Changing a minibinder against a DUF2218 protein

The target, a DUF2218 domain-containing protein from Propioniciclava or possibly one domain of it, has this sequence: MVSFRSTAVVPTDRAARFGKQLSSHLGRRHGGTWSEEDQRGSVTFEVASATLEASPEALTLTVLTDDPDAVPRFENVVGRHLVRFGRDANFVVTWRRSDGSPGTEQRFDDSEDEHPARPAREGDPAQEEQR

The starting design is a 65-residue minibinder: MRYRDFSPEEKRFINYAVRQMLLPGAEPNPEFRRRFARLSPEQRERIMAWFERNFPEQYRRFFAQ

Computed backbone of the complex, before any changes:
């Protein structure tokens, strides 16, 4: 069995705040925890897990799964939520995969300026701009 | 110096630089060097110190030459 890992690093002075917010939000539908002692959270999805590690200077995100098709999905889940929560920070979340293949990228754009690596209109009805 | 103490211009460079450093086998390319060179010498020193503290492996590859 081979595990697939993807990592993103996001510089921010609010890493713990966003890490806790992300862990709490994603954990409502999935298993999720945040440790104040470790400045670290985890979320357990059905076929993947995510880790959120905060330092004073950056938030590090990791997705781990045994299913290679799940990697881009959960990169997108984690990255889009962070970008939405930190829209005032203009986060860009770029993922680096352990197998060297290109990871996805998420950024908040209030207007379509160029394609993200995975356009949101790929049959994503929850994407249709509704809150 | 903490990330929050950098100016918006410096933060834009730091965010860009971190993304470049995560690419497998990444080395500074001409655009990285041009963006870094637009900063003042004092800005460059603060940013290098920040990377040395927080991302020392990437600091060596991108700055400590």
């Amino acid at each position: 069995m081979v595990s697939f890992r993807s990592t993103a690093v996001v510089p921010t002075d609010r890493a713990a705040r966003f890490g806790k917010q992300l862990s709490s939000h994603l954990g409502r539908r999935h298993g999720g925890t945040w440790s104040e002692e470790d400045q670290r959270g985890s979320v357990t999805f059905e076929v993947a897990s995510a880790t959120l590690e905060a330092s004073p200077e950056a938030l590090t995100l990791t997705v781990l799964t045994d299913d290679p098709d799940a990697v881009p999905r959960f990169e997108n889940v984690v990255g889009r939520h962070l970008v939405r929560f930190g829209r005032d920070a203009n986060f860009v979340v770029t993922w680096r995969r352990s197998d060297g293949s290109p990871g996805t990228e998420q950024r908040f754009d209030d207007s379509e300026d160029e394609h993200p690596a995975r356009p949101a209109r790929e049959g994503d009805p929850a994407q249709e701009e509704q809150r | 110096m903490r990330y929050r103490d950098f100016s918006p211009e410096e933060k834009r460079f730091i965010n860009y630089a971190v993304r470049q450093m995560l690419l497998p086998g990444a080395e500074p390319n001409p655009e990285f060097r041009r963006r870094f060179a637009r900063l003042s010498p004092e800005q460059r020193e603060r940013i290098m110190a920040w990377f040395e503290r927080n991302f020392p492996e990437q600091y060596r590859r991108f700055f400590a030459q």

The site on the target includes the strand residues Val9, Val92, Thr94 and Arg96 and the loop residues Pro11, Thr12, Asp13 and Glu57. The binder meets it with its first and third helices and nearby loops. All structures here are computed, and whether binding goes up or down is a prediction that no measurement has confirmed. Each candidate is compared with the parent, the best design up to that point.

What happens when the binder's Arg2 changes to Lys and Pro24 to Arg? Both sit in loops, where Arg2 grazes the target's Glu57 and Pro24 rests against its Arg96. The candidate is predicted to bind more weakly and is set aside. It has no reliable pose. A positive charge beside Arg96 may be unwelcome, but either change could be responsible.

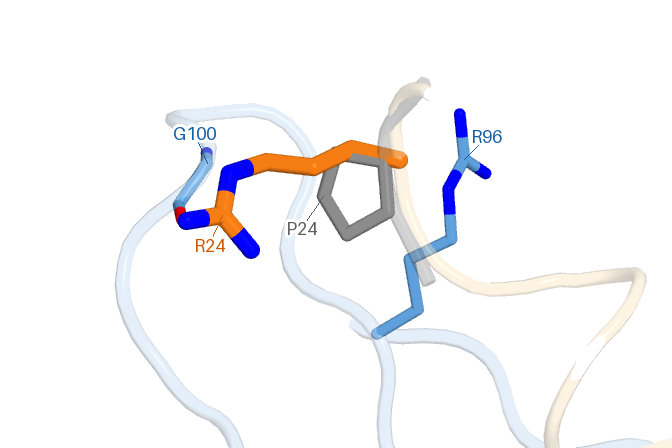
Pro24 to Arg, overlaid on the parent's pose near target Arg96 and Gly100, with the old side chain gray, the new one orange and target residues blue. Throughout, dashed lines are the polar contacts of just the one model drawn; some don't hold up in repeat predictions, and the text doesn't count them.

How does the binder fare with Asn15 to Gln and Gln20 to Glu? In the first helix, Asn15 only brushes the target's Pro11, and Gln20 has no lasting contact. Predicted affinity rises, and this candidate becomes the parent. The pose shifts, and Gln15 forms a hydrogen bond to the backbone of target Ala89, while Glu20 still has no steady partner. Glutamine's longer reach may help, though the two changes cannot be judged separately.

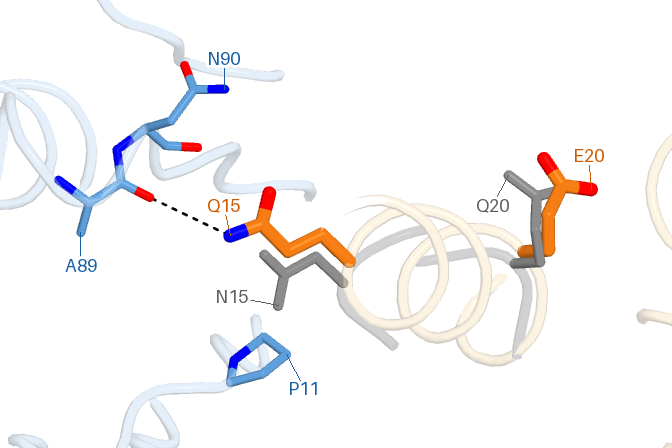
Asn15 to Gln and Gln20 to Glu, with target Pro11, Ala89 and Asn90.

What does Arg19 to Tyr do? This first-helix arginine lies against the target's Thr94, close to the like charge of its Arg107. The change is predicted to improve binding greatly and is carried forward. Tyr19 packs against Thr94 and Arg96 and makes a backbone hydrogen bond to Arg96. Binder Leu22 loses its own such bond and Pro24 leaves Arg96, but Glu20 gains a salt bridge to Arg96, Gln15 settles on Pro11, and Leu22 reaches Thr7. The ring probably covers the strand well while removing a repulsion.

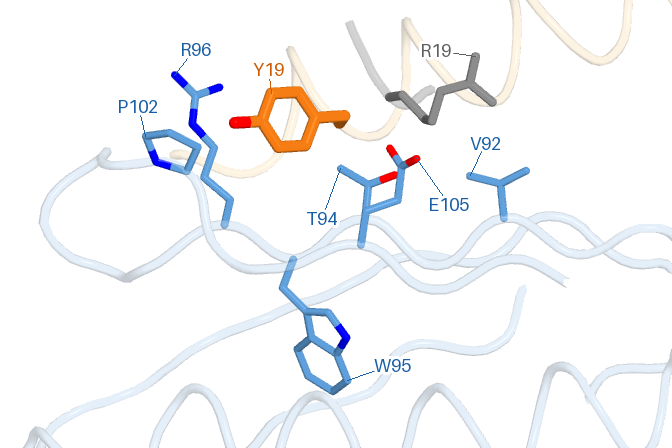
Arg19 to Tyr, with target Val92, Thr94, Trp95 and Arg96.

What follows from Trp50 to His with Asn54 to Arg? Both third-helix residues press on the target's Glu57, and Trp50 also donates a hydrogen bond to it. Computed binding goes down sharply, so the parent stays. No dependable pose emerges. Losing the large ring may outweigh any attraction between arginine and Glu57, although neither change is isolated here.

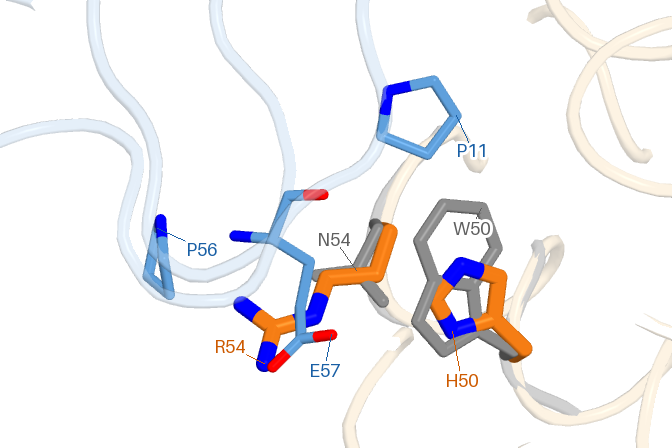
Trp50 to His and Asn54 to Arg, overlaid on the parent's pose near target Pro11, Pro56 and Glu57.

How does Ile14 to Glu turn out? Ile14, in the first helix, packs against the target's Pro11. Predicted affinity falls steeply and the change is dropped. The binder cannot be placed with confidence, plausibly because a charged group is costly to bury against a nonpolar proline ring.

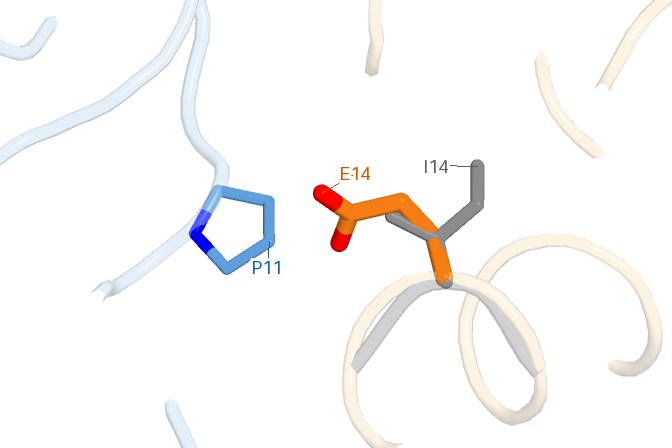
Ile14 to Glu, overlaid on the parent's pose beside target Pro11.

What about Glu20 to Trp? The binder's Glu20 now pairs with the target's Arg96. This candidate is predicted to bind much more weakly and is not kept. Trp20 hardly reaches Arg96, and binder Leu23 loses its contact with Gly100. Added bulk seems a poor substitute for an opposite charge.

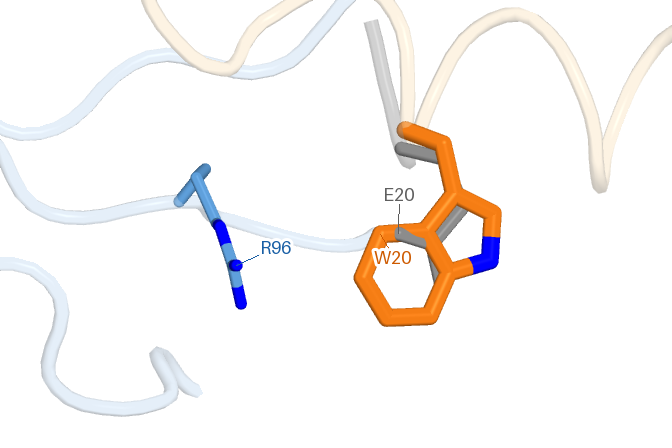
Glu20 to Trp, with target Arg96.

Where does Leu22 to Trp lead? This first-helix leucine touches the target's Thr7, Val9 and Arg96. Predicted affinity decreases, leaving the parent in place. Trp22 retains only Val9. Both the Tyr19 backbone bond and the Glu20 salt bridge to Arg96 disappear, as does Leu23's contact with Gly100. The ring is probably too large for the space leucine fills.

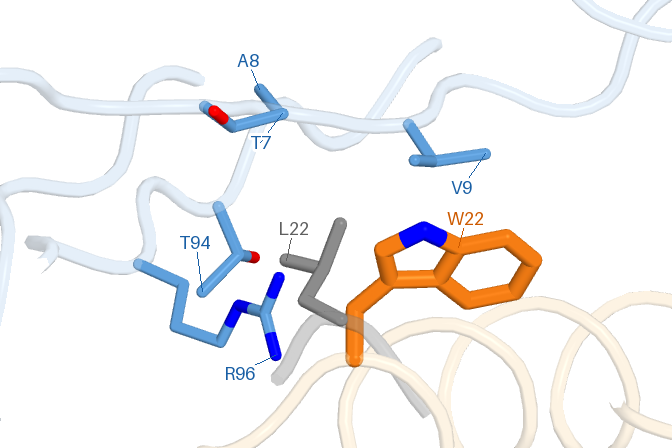
Leu22 to Trp, with target Thr7, Val9, Thr94 and Arg96.

What is the effect of Phe55 to Asn? From the loop after the third helix, Phe55 leans on the target's Val9 and Ala58. The change is predicted to impair binding severely and is discarded. Asn55 makes no steady contact and the pose moves. Binder Tyr3 loses its backbone hydrogen bond to Glu57, Arg4 leaves Asp13, and Leu23 leaves Arg96. The phenyl ring likely anchors the binder on this nonpolar patch.

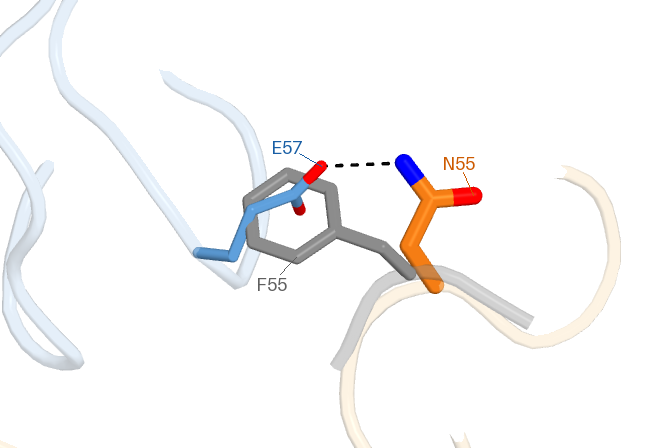
Phe55 to Asn near target Glu57, with the parent overlaid on the candidate's pose.

And Tyr19 to Asp? The binder's Tyr19 covers the target's Thr94 and Arg96, with a backbone bond to the latter. Computed binding goes down a long way, so tyrosine remains. Asp19 keeps the backbone bond and the Thr94 contact, even adding a hydrogen bond to Thr94. It no longer packs on Arg96, however, and Leu23 loses Gly100. Tyrosine's advantage therefore seems to involve its broad ring as well as the removal of a positive charge.

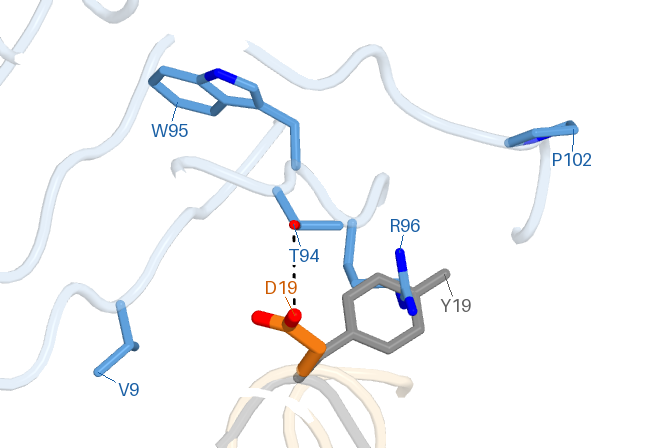
Tyr19 to Asp, with target Val9, Thr94, Trp95 and Arg96.

What comes of combining Val18 to Ile with Leu22 to Asp? In the first helix, Val18 sits on the target's Val9 and Pro11, and Leu22 spans Thr7, Val9 and Arg96. Predicted affinity falls, and neither change is kept. Ile18 preserves both contacts, whereas Asp22 merely skims Thr7 and Arg96, and the Glu20 salt bridge breaks. The short, charged aspartate is the likelier cause, though the pairing leaves that uncertain.

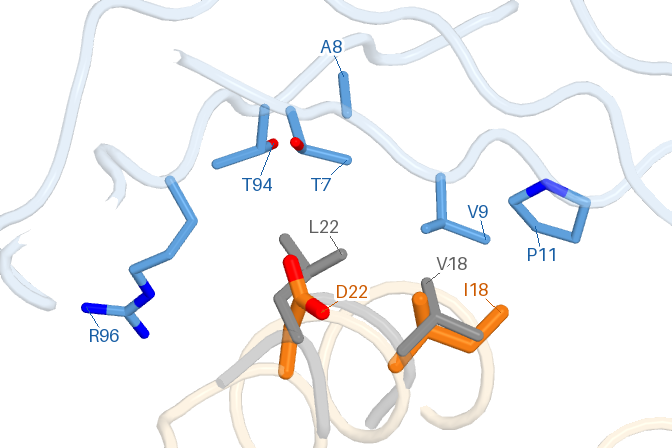
Val18 to Ile and Leu22 to Asp, with target Thr7, Val9, Pro11 and Arg96.

How do Leu23 to Asn and Trp50 to Arg behave together? The loop residue Leu23 contacts the target's Arg96 and Gly100, while Trp50 packs against and bonds to Glu57. The pair is predicted to impair binding greatly and is set aside. With no trustworthy pose, contacts cannot explain the result. Both changes replace hydrophobic surface with polar groups, and either could matter.

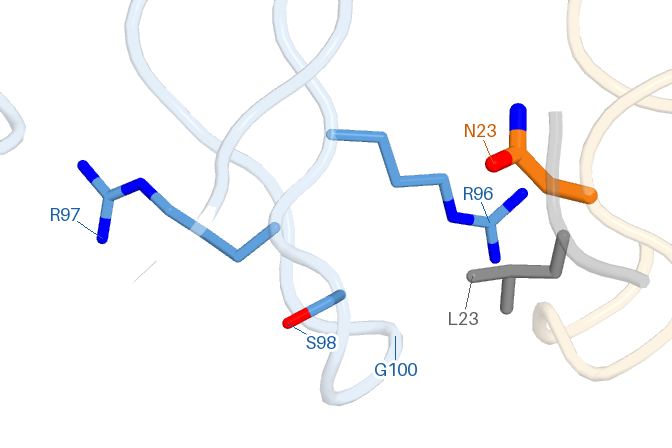
Leu23 to Asn, overlaid on the parent's pose near target Arg96, Ser98 and Gly100.

What does the binder make of Asn54 to Ser? Asn54 lies against the target's Glu57. Predicted affinity is essentially unchanged, and the parent is retained. Ser54 keeps the contact, and neighboring Arg53 gains a salt bridge to Glu57 without evident benefit. Either small polar residue appears adequate here.

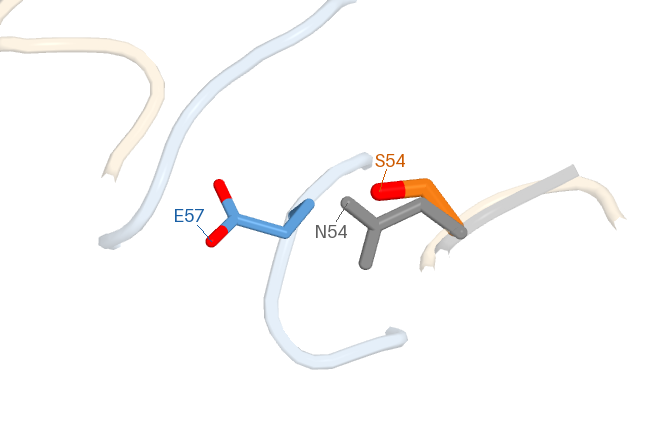
Asn54 to Ser, with target Glu57.

What results from Arg2 to Phe with Trp50 to Asp? In this parent, Arg2 forms a salt bridge with the target's Glu57, which Trp50 also holds. Predicted affinity decreases sharply, and both changes are dropped. The pose is too uncertain to interpret. Removing a positive partner and bringing a negative charge toward Glu57 could each contribute.

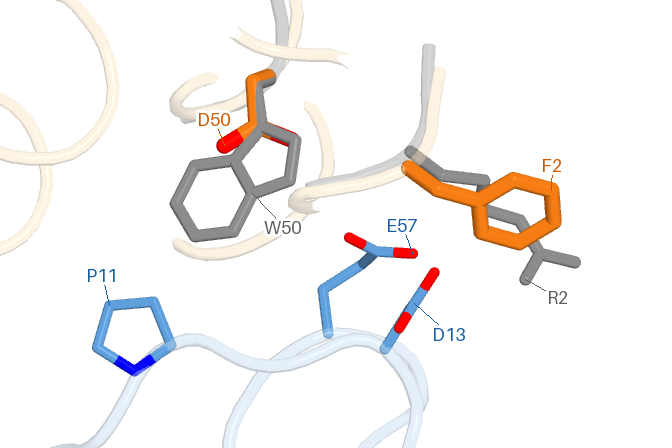
Arg2 to Phe and Trp50 to Asp, overlaid on the parent's pose near target Pro11, Asp13 and Glu57.

How does Leu22 to Glu compare? The binder's leucine again starts against the target's Thr7, Val9 and Arg96. The candidate is predicted to bind far more weakly and is not adopted. Glu22 touches only Val9, and Glu20 loses its salt bridge. Together with tryptophan and aspartate, this suggests the position needs a medium-sized nonpolar side chain, despite the positive Arg96 nearby.

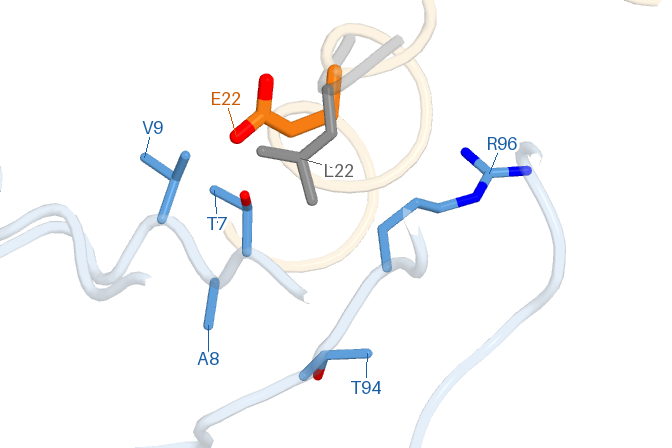
Leu22 to Glu, with target Thr7, Val9, Thr94 and Arg96.

What happens with Trp50 to Tyr? Trp50 offers the target's Glu57 both packing and a hydrogen bond. Computed binding goes down steeply, so tryptophan stays. Tyr50 still packs on Glu57 and bonds to its backbone, so the contacts do little to explain the loss. Tryptophan's particular size and bonding geometry may matter, which would also fit the candidates carrying histidine, arginine or aspartate here.

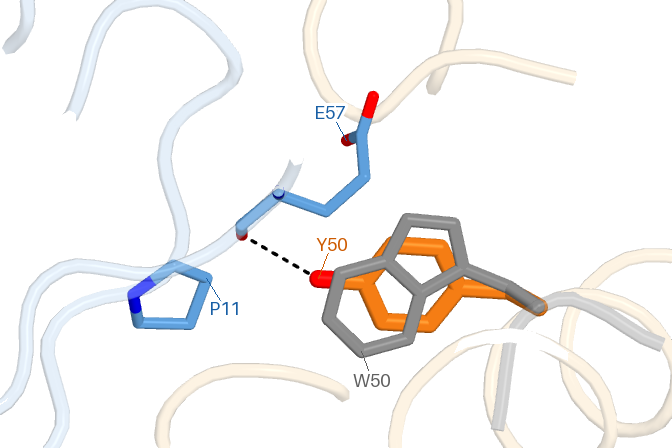
Trp50 to Tyr, with target Pro11 and Glu57.

What about Leu23 to Val? Just past the first helix, Leu23 touches the target's Arg96 and Gly100. The candidate is predicted to bind more tightly and becomes the parent. Val23 keeps Arg96 but gives up Gly100, so the contacts do not account for the gain. A compact nonpolar side chain may simply sit more comfortably in this loop.

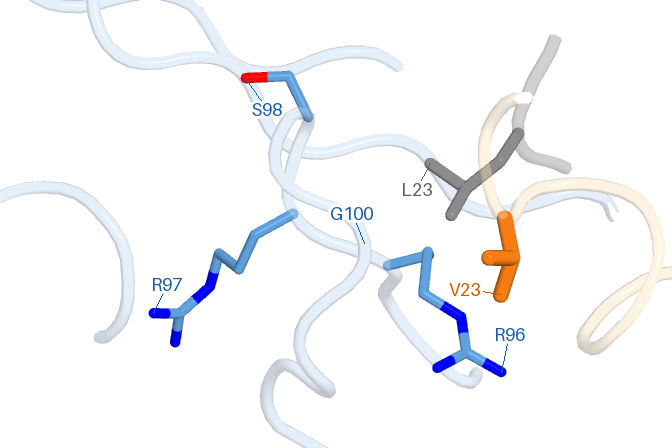
Leu23 to Val, with target Arg96, Arg97, Ser98 and Gly100.

The best design overall carries Asn15 to Gln, Arg19 to Tyr, Gln20 to Glu and Leu23 to Val. It has a confidently modelled interface and is predicted to bind far more tightly than the start. Its sequence is: MRYRDFSPEEKRFIQYAVYEMLVPGAEPNPEFRRRFARLSPEQRERIMAWFERNFPEQYRRFFAQ

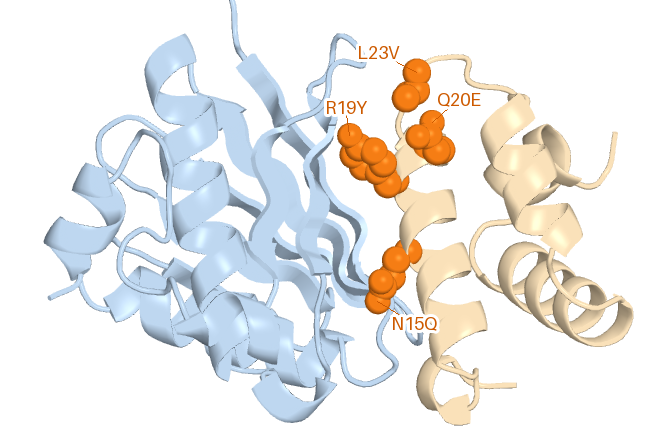
The whole final complex, with the target pale blue, the binder pale orange and side chains that differ from the start as orange spheres.

For this target, the predictions favor nonpolar cover over its Val9 and Pro11, supplied by the binder's Ile14, Val18, Leu22 and Phe55. Around the target's Arg96, they favor tyrosine at binder position 19, glutamate at 20 and valine at 23. At the target's Glu57, they favor tryptophan at 50, with asparagine or serine at 54. Binder Tyr3 and Arg4 complete the interface along Pro11 to Asp13, and Gln15 also rests on Pro11, though their individual contributions are untested.

The predictions argue against acidic residues at binder positions 14, 19 and 22, arginine at 19, tryptophan at 20 or 22, a small polar residue at 55, and even the conservative exchange of Trp50 for tyrosine. In these models, a new hydrogen bond or salt bridge does not by itself make a better design, and well-fitted packing is worth preserving.